Nanobody substitutions against a clostridial DUF4242 protein

The target was a DUF4242 domain-containing protein from Clostridia, possibly a single domain of it.

Target sequence: MKVVIQFCIDADIIDCPEHVIDRLTYYQNEFIDWLFDKKNDHPYWVIENGKKILCCYRSEAFVEWLNRFVLKDSPQKAAVVEKEITTWDENLPLIFF

Starting nanobody, numbered sequentially like the target: QVQLVESGGGSVQAGGSLRLSCAASGRTDTIRVMAWFRQAPGKERENVAVIWTNDGDTYYAESVKGRFTISRDNAKNTVYLQMNSLKPEDTAVYYCAANVNLGGYYGDYKYGQYWGQGTQVTVSS

Predicted complex (target, then binder):
């Protein structure tokens, strides 16, 4: 089932299981907690003078996190299906990242 | 969504001080890091200072270290930038930011997420 992941000036579309979409804000919050936890080493950190200061990511980071931590044992996985779009089906679920 | 509102900007003579404030509202429970950035005319936006909400750890750009102090009010979702010993080179629009994301492919701070509208600081000699 498709979801629009909106950023500042554009969006991506992901495909994910319906039960993820039913709790989308909950999973977004869990992902953000994981992403901005300095104890977690992931490729999305921006590092200055040896310090983690901010992140640089799009919906692929959320998809990877979903597949690793939420959908690990699921036959259905999440995927990025469109990137950097400015128009989309307005009937799709949408969340701001 | 998070809304950020800066205040405290203005004009000051070199050697003076200003204190900037940034009030966060909305989904503030998601904020893990807050920061100040600045952009001088004709220059790229740059990080000035960072504070982490969970442990209070801080980071400062070398150009402001020892002169600027970032702090957070534990009772409020408000972050401050105390700017001392101001120089004409500190003249810029100062932006508050929270959970900054550079948006992957563009790498451009102005397209990142959760910025305030900015407050002007002008330091005259």
């Amino acid at each position: 089932m498709k979801v629009v992941i909106q950023f500042c000036i554009d969006a991506d579309i992901i495909d994910c299981p319906e039960h993820v979409i039913d709790r989308l804000t909950y999973y977004q919050n869990e992902f953000i907690d994981w992403l901005f936890d300095k104890k977690n080493d992931h490729p999305y950190w921006v590092i200055e003078n040896g310090k983690k200061i901010l992140c640089c990511y799009r919906s692929e980071a959320f998809v990877e996190w979903l597949n690793r931590f939420v959908l690990k044992d699921s036959p259905q996985k999440a995927a990025v299906v469109e990137k950097e779009i400015t128009t989309w089906d307005e009937n799709l679920p949408l969340i701001f990242f | 969504q998070v809304q950020l509102v800066e205040s405290g900007g203005g004009s000051v003579q070199a050697g003076g001080s200003l204190r900037l404030s940034c009030a966060a509202s909305g989904r503030t429970d998601t904020i893990r890091v807050m920061a100040w950035f600045r952009q001088a005319p004709g220059k790229e936006r740059e990080n000035v200072a960072v504070i982490w909400t969970n442990d209070g750890d801080t980071y400062y750009a070398e150009s402001v270290k020892g002169r600027f102090t970032i702090s957070r009010d534990n009772a409020k979702n408000t972050v401050y930038l105390q700017m001392n010993s101001l120089k004409p080179e500190d003249t810029a629009v100062y932006y508050c930011a929270a959970n900054v994301n550079l948006g992957g492919y563009y790498g451009d701070y102005k397209y990142g997420q959760y910025w305030g509208q900015g407050t002007q600081v002008t330091v005259s000699s």

All structures and effects on binding described here were predicted by a model, and none was measured in a laboratory.

Variant 1 made Y59S and Y106H in the starting nanobody, the first parent. Binder Y59, in CDR2, lay against target E48, K51 and I53, while Y106, in CDR3, had no stable contact. Predicted affinity fell. Serine reached only K51, and histidine just grazed target E84, so the loss of the ring's packing surface at 59 was the likelier cause.

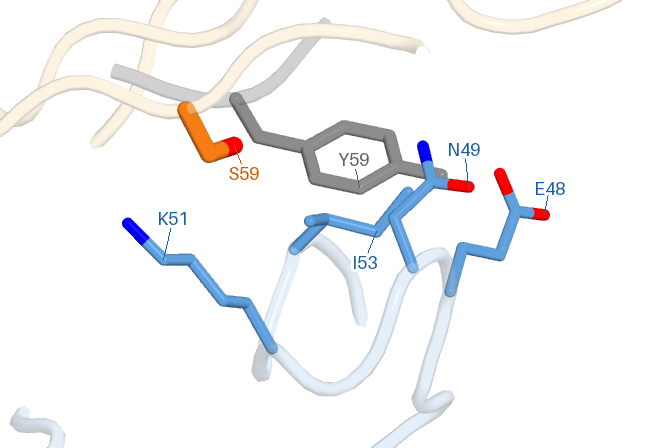
Binder Y59S near target E48, N49, K51 and I53, with the old side chain gray, the new one orange and target residues blue. These views use one predicted model apiece and draw its polar contacts as dashes; the text goes by what most predictions agree on, which may be fewer bonds.

Variant 2 combined R32T with Y106R. In CDR1, binder R32 formed a salt bridge with target D33 and rested on F36; Y106 had no lasting partner. The pair came out behind in the prediction. Threonine still met F36 but had no charge to offer D33, which probably mattered, since arginine at 106 found no contact.

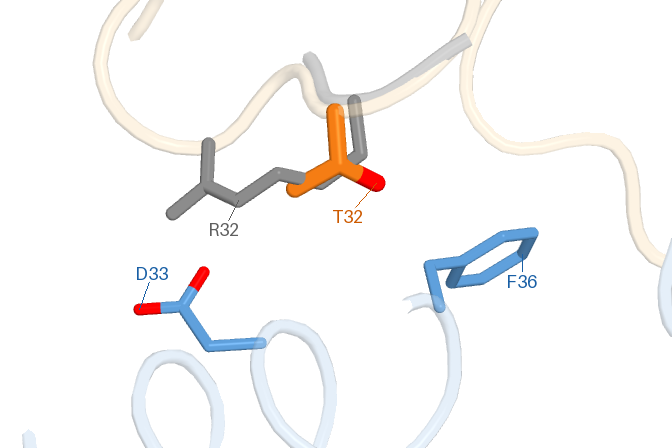
Binder R32T beside target D33 and F36.

Variant 3 carried R32F and N101R. Binder R32 engaged target D33 and F36, and N101, in CDR3, packed against target Y57 and hydrogen-bonded to its backbone. Predicted affinity fell sharply. The model could not place the nanobody with confidence, leaving no new contacts to interpret. Phenylalanine cannot form the salt bridge, and arginine may have been too long to replace the asparagine.

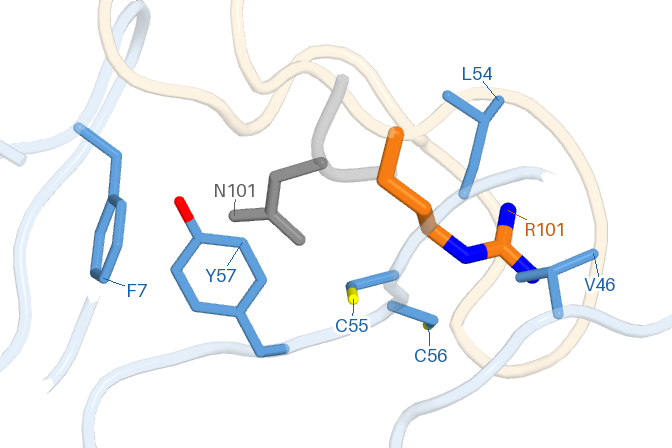
Binder N101R among target F7, V46, L54, C55, C56 and Y57.

Variant 4 introduced R27P and V100I. Binder R27, in CDR1, only brushed target T25 and N29, whereas V100, in CDR3, packed on target L54 and shared a backbone hydrogen bond with C55. Together the substitutions were predicted to be very harmful. Isoleucine kept both interactions and proline made none, so the contacts did not explain a drop this large.

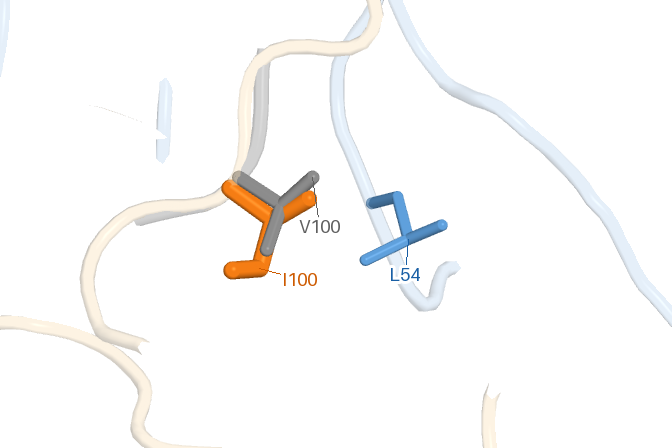
Binder V100I next to target L54.

Variant 5 paired N101G with Y111L, both in CDR3. Binder N101 held target Y57 by packing and a backbone hydrogen bond, and Y111 grazed target C8. This variant came out behind the parent in the prediction. Glycine scarcely reached Y57, and leucine brushed target I9. Binder V100 lost target L54 and C55, and binder D55 lost its salt bridge to target K38, although binder V33 gained L54 and Y114 gained target F97. A more flexible CDR3 may have loosened the fit.

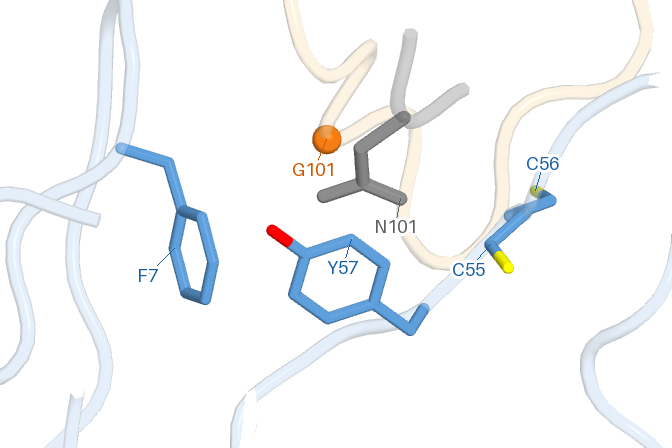
Binder N101G with target F7, C55, C56 and Y57.

Variant 6 made Y59F and L102Y. Binder Y59 covered target E48, K51 and I53, while L102, in CDR3, nestled against target V46, L54 and C56 and bonded backbone to backbone with C55. A large fall in predicted affinity followed. F59 lost K51, Y102 lost C56, and neither binder V100 nor Y102 retained its hydrogen bond to C55. The larger ring at 102 may have pried the backbones apart, outweighing new packing on target I32 and F97.

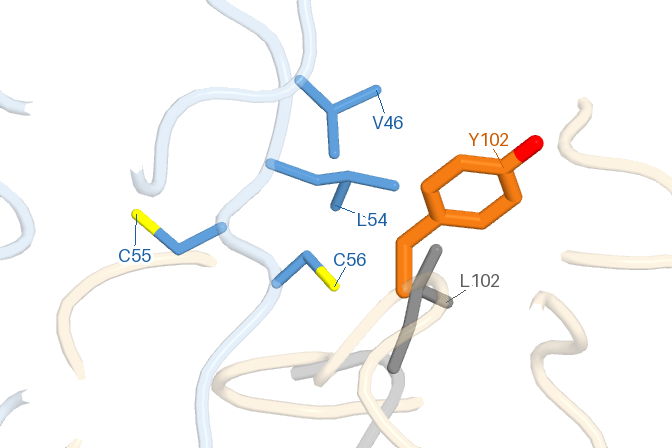
Binder L102Y against target V46, L54, C55 and C56.

Variant 7 combined V33T and Y59L. Binder V33, in CDR1, touched target F36, and Y59 lay along target E48, K51 and I53. The prediction put this pair far behind, with no reliable binding pose. A polar hydroxyl beside F36 or the loss of the flat ring at 59 could have been responsible.

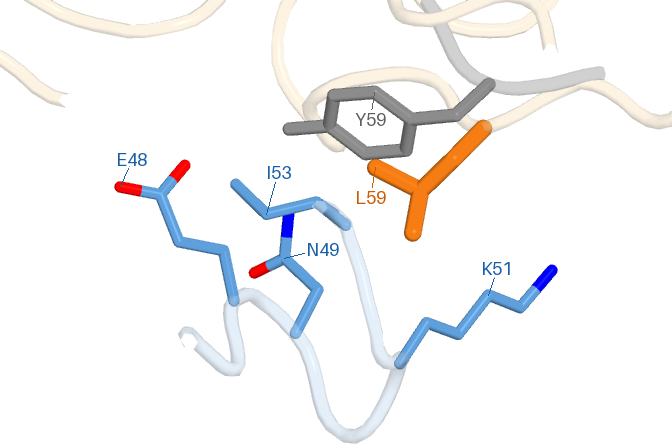
Binder Y59L near target E48, N49, K51 and I53.

Variant 8 carried R27P and Y105P. Binder R27 lightly touched target T25 and N29, and Y105, in CDR3, had no consistent contact. Predicted affinity declined. Neither proline engaged the target, so contacts offered little explanation; proline's restricted backbone may have altered the loops.

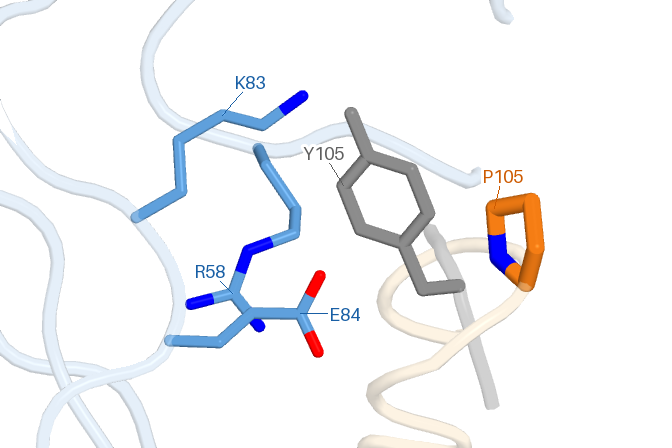
Binder Y105P with target R58, K83 and E84.

Variant 9 introduced W52Y and N101Y. Binder W52, in CDR2, packed against target F36, K38, W45 and I53, and N101 was anchored to target Y57. The combination was predicted to be strongly harmful, and the pose shifted. Y52 kept F36 and K38 and hydrogen-bonded to the I53 backbone. Y101 packed on target F7, Y57 and F97, bonding to the F97 backbone instead of that of Y57. Despite gains elsewhere, binder V100 lost its bond to target C55 and L102 left target L54, suggesting that the bulky ring at 101 had displaced CDR3.

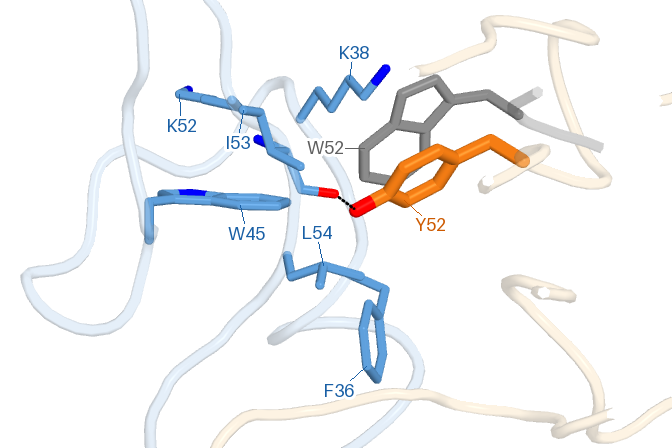
Binder W52Y among target F36, K38, W45, K52, I53 and L54.

Variant 10 paired N99M with L102A. In CDR3, binder N99 rested on target F36, and L102 packed against target V46, L54 and C56 while bonding to the C55 backbone. Predicted affinity dropped steeply, and no trustworthy pose emerged. Alanine was probably too small to cover that hydrophobic patch, though the longer methionine may also have interfered.

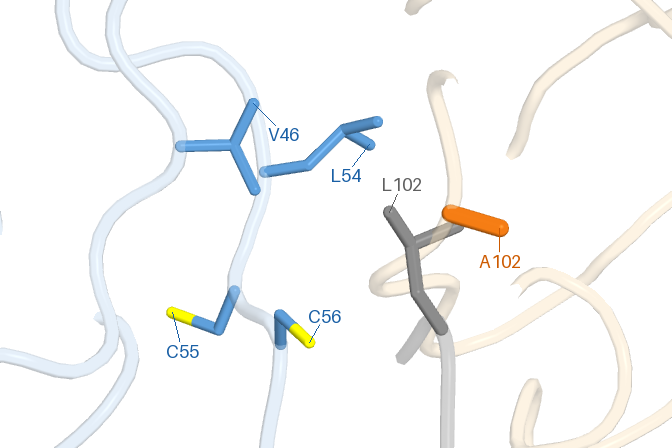
Binder L102A beside target V46, L54, C55 and C56.

Variant 11 made N99R and Y111P. Binder N99 touched target F36, and Y111 made glancing contact with target C8. The variant came out far behind in the prediction, and its placement was uncertain. A long, charged arginine may have fitted poorly beside F36, but its effect could not be separated from the proline's.

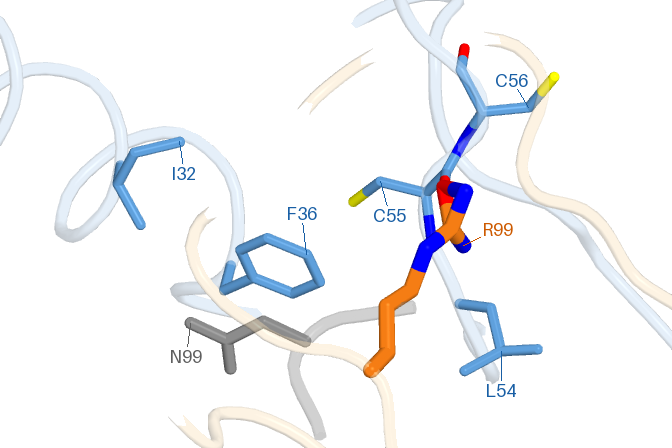
Binder N99R near target I32, F36, L54, C55 and C56.

Variant 12 combined L102W and Y106L. Binder L102 contacted target V46, L54, C55 and C56, whereas Y106 had no settled partner. These substitutions were predicted to be harmful. Tryptophan preserved the L54 packing and the C55 backbone bond but lost V46 and C56, and L106 stayed clear of the target. The patch seemed to need leucine's shape more than extra hydrophobic bulk.

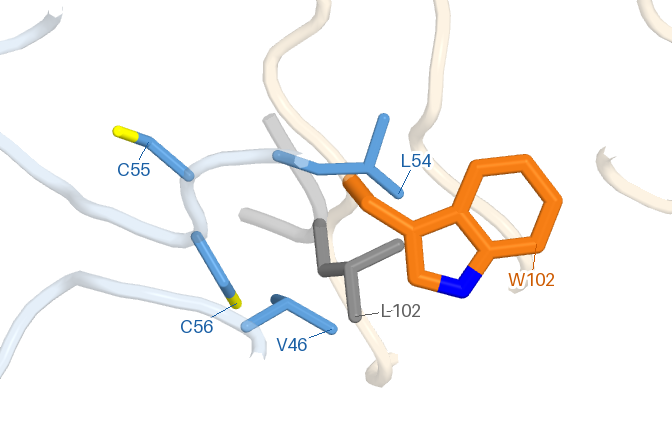
Binder L102W against target V46, L54, C55 and C56.

Variant 13 carried G103Q and Y109F, both in CDR3. Binder G103 hydrogen-bonded through its backbone to target R58, and Y109 had no stable contact. Predicted affinity rose, and this variant became the parent. Glutamine traded that bond for packing on target C56, Y57 and R58, and binder Y111 gained target Q28. F109 made no steady contact, so the added surface at 103 was the likelier source of the gain, though it was not tested alone.

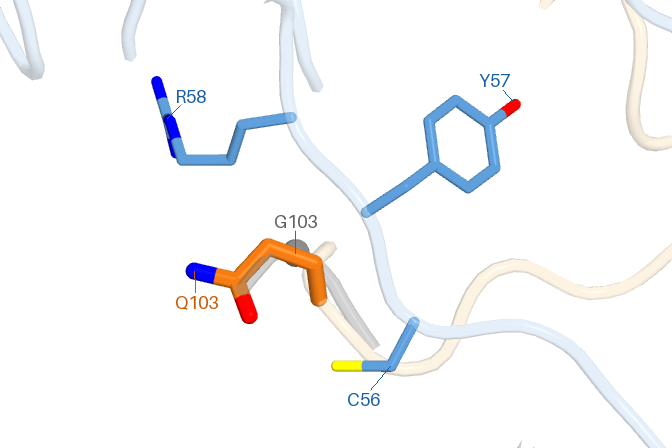
Binder G103Q alongside target C56, Y57 and R58.

Variant 14 introduced N99I and L102A into the new parent. Binder N99 lay against target F36, and L102 joined the V46, L54 and C56 patch to a backbone bond with target C55. The prediction placed it far behind, without a dependable pose. As in variant 10, losing the leucine was a plausible cause, but position 99 had again changed with it.

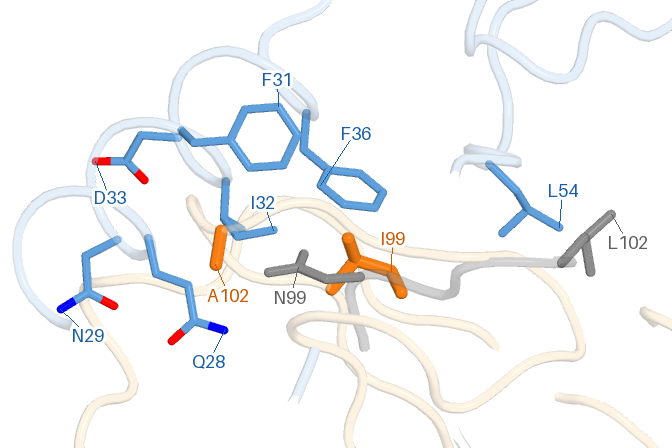
Binder L102A and N99I laid onto the parent's pose, with target Q28, N29, F31, I32, D33, F36 and L54.

Variant 15 paired W52Y with Y111P. In this parent, binder W52 packed on target K38, W45 and I53 and bonded to the K52 backbone, while Y111 touched target Q28, N29 and F96 and hydrogen-bonded to N29. The pair came out ahead in the prediction and was carried forward. Y52 packed on F36 and K38 and bonded to the I53 backbone; P111 had no lasting contact. Binder V33 and V50 gained target L54, while binder N99, V100 and Y105 lost their links to target F36, C55 and I9, respectively. The smaller ring may have let the nanobody settle against L54. Both substitutions had appeared in variants far behind, 9 and 11, so their partners there or the different parent probably mattered.

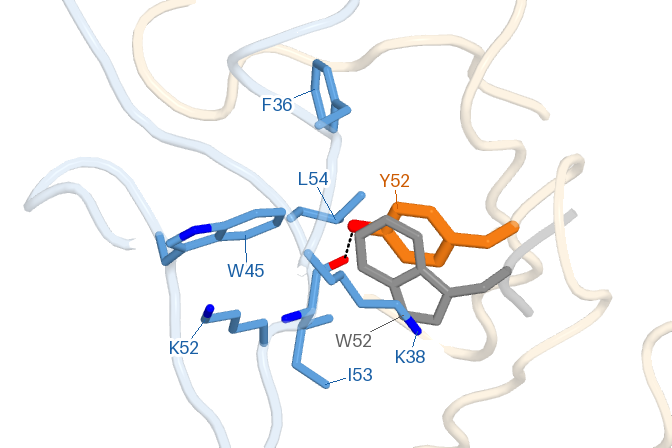
Binder W52Y with target F36, K38, W45, K52, I53 and L54.

Variant 16 made Y52S and Y59F in that parent. Binder Y52 packed on target F36 and K38 and bonded to the I53 backbone, and Y59 lay on target E48 and I53. Predicted affinity fell heavily, so the parent was retained. F59 kept the tyrosine's contacts, but S52 had no stable ones. Binder V33 and framework F37 lost target L54, and Q103 lost target Y57, despite new packing on target F36 and F96. Removing the ring at 52 probably unsettled the wider interface.

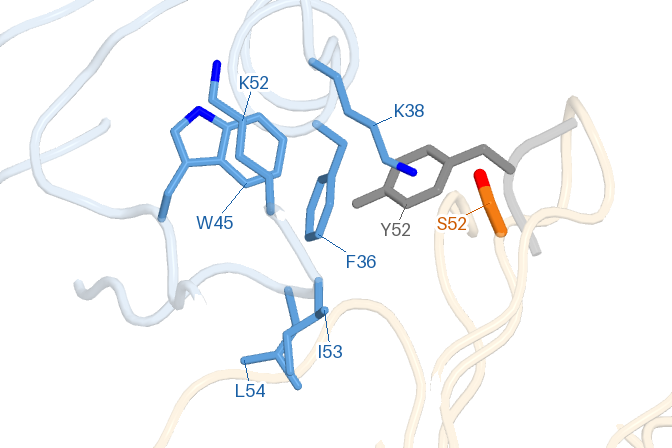
Binder Y52S among target F36, K38, W45, K52, I53 and L54.

The best design overall was variant 15, carrying W52Y, G103Q, Y109F and Y111P. It came out ahead of the starting nanobody in the prediction, with a confidently modelled interface.

Final sequence: QVQLVESGGGSVQAGGSLRLSCAASGRTDTIRVMAWFRQAPGKERENVAVIYTNDGDTYYAESVKGRFTISRDNAKNTVYLQMNSLKPEDTAVYYCAANVNLQGYYGDFKPGQYWGQGTQVTVSS

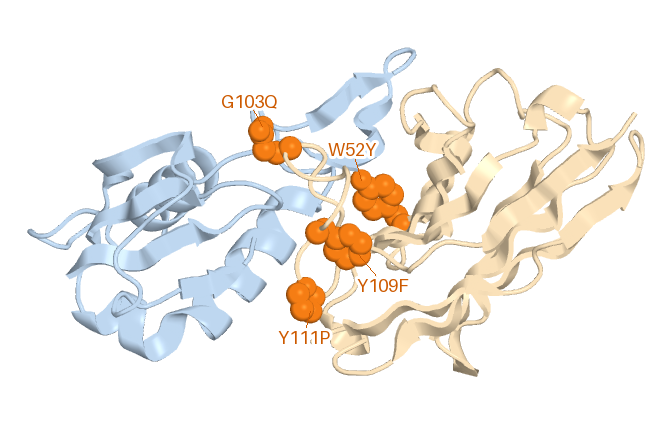
The final complex, with the target pale blue, the binder pale orange and side chains differing from the start as orange spheres.

The predictions favored a binder that covered the target's hydrophobic strand surface and the helix residue F36. Binder L102 packed on target V46, L54 and C56 and paired with the C55 backbone, while binder V33, F37 and V50 also gathered around L54. Next to the leucine, the preference was for a compact asparagine at 101, bonding to the target Y57 backbone, and a glutamine at 103 lying along target Y57 and R58. CDR2 fared best with an aromatic residue at 52 against target F36 and K38, and tyrosine at 59 over target E48 and I53. Complementary charges completed the site, with binder R32 meeting target D33, and binder D55 and D57 meeting target K38.

The predictions disfavored variants with alanine or aromatic rings at binder position 102, larger side chains at 99, serine at 52, or replacements for R32, Y59 or N101. They also argued for caution with V33T, V100I and prolines at 27 and 105. Because every variant carried a pair of substitutions, these preferences were inferred and none was established for a single position.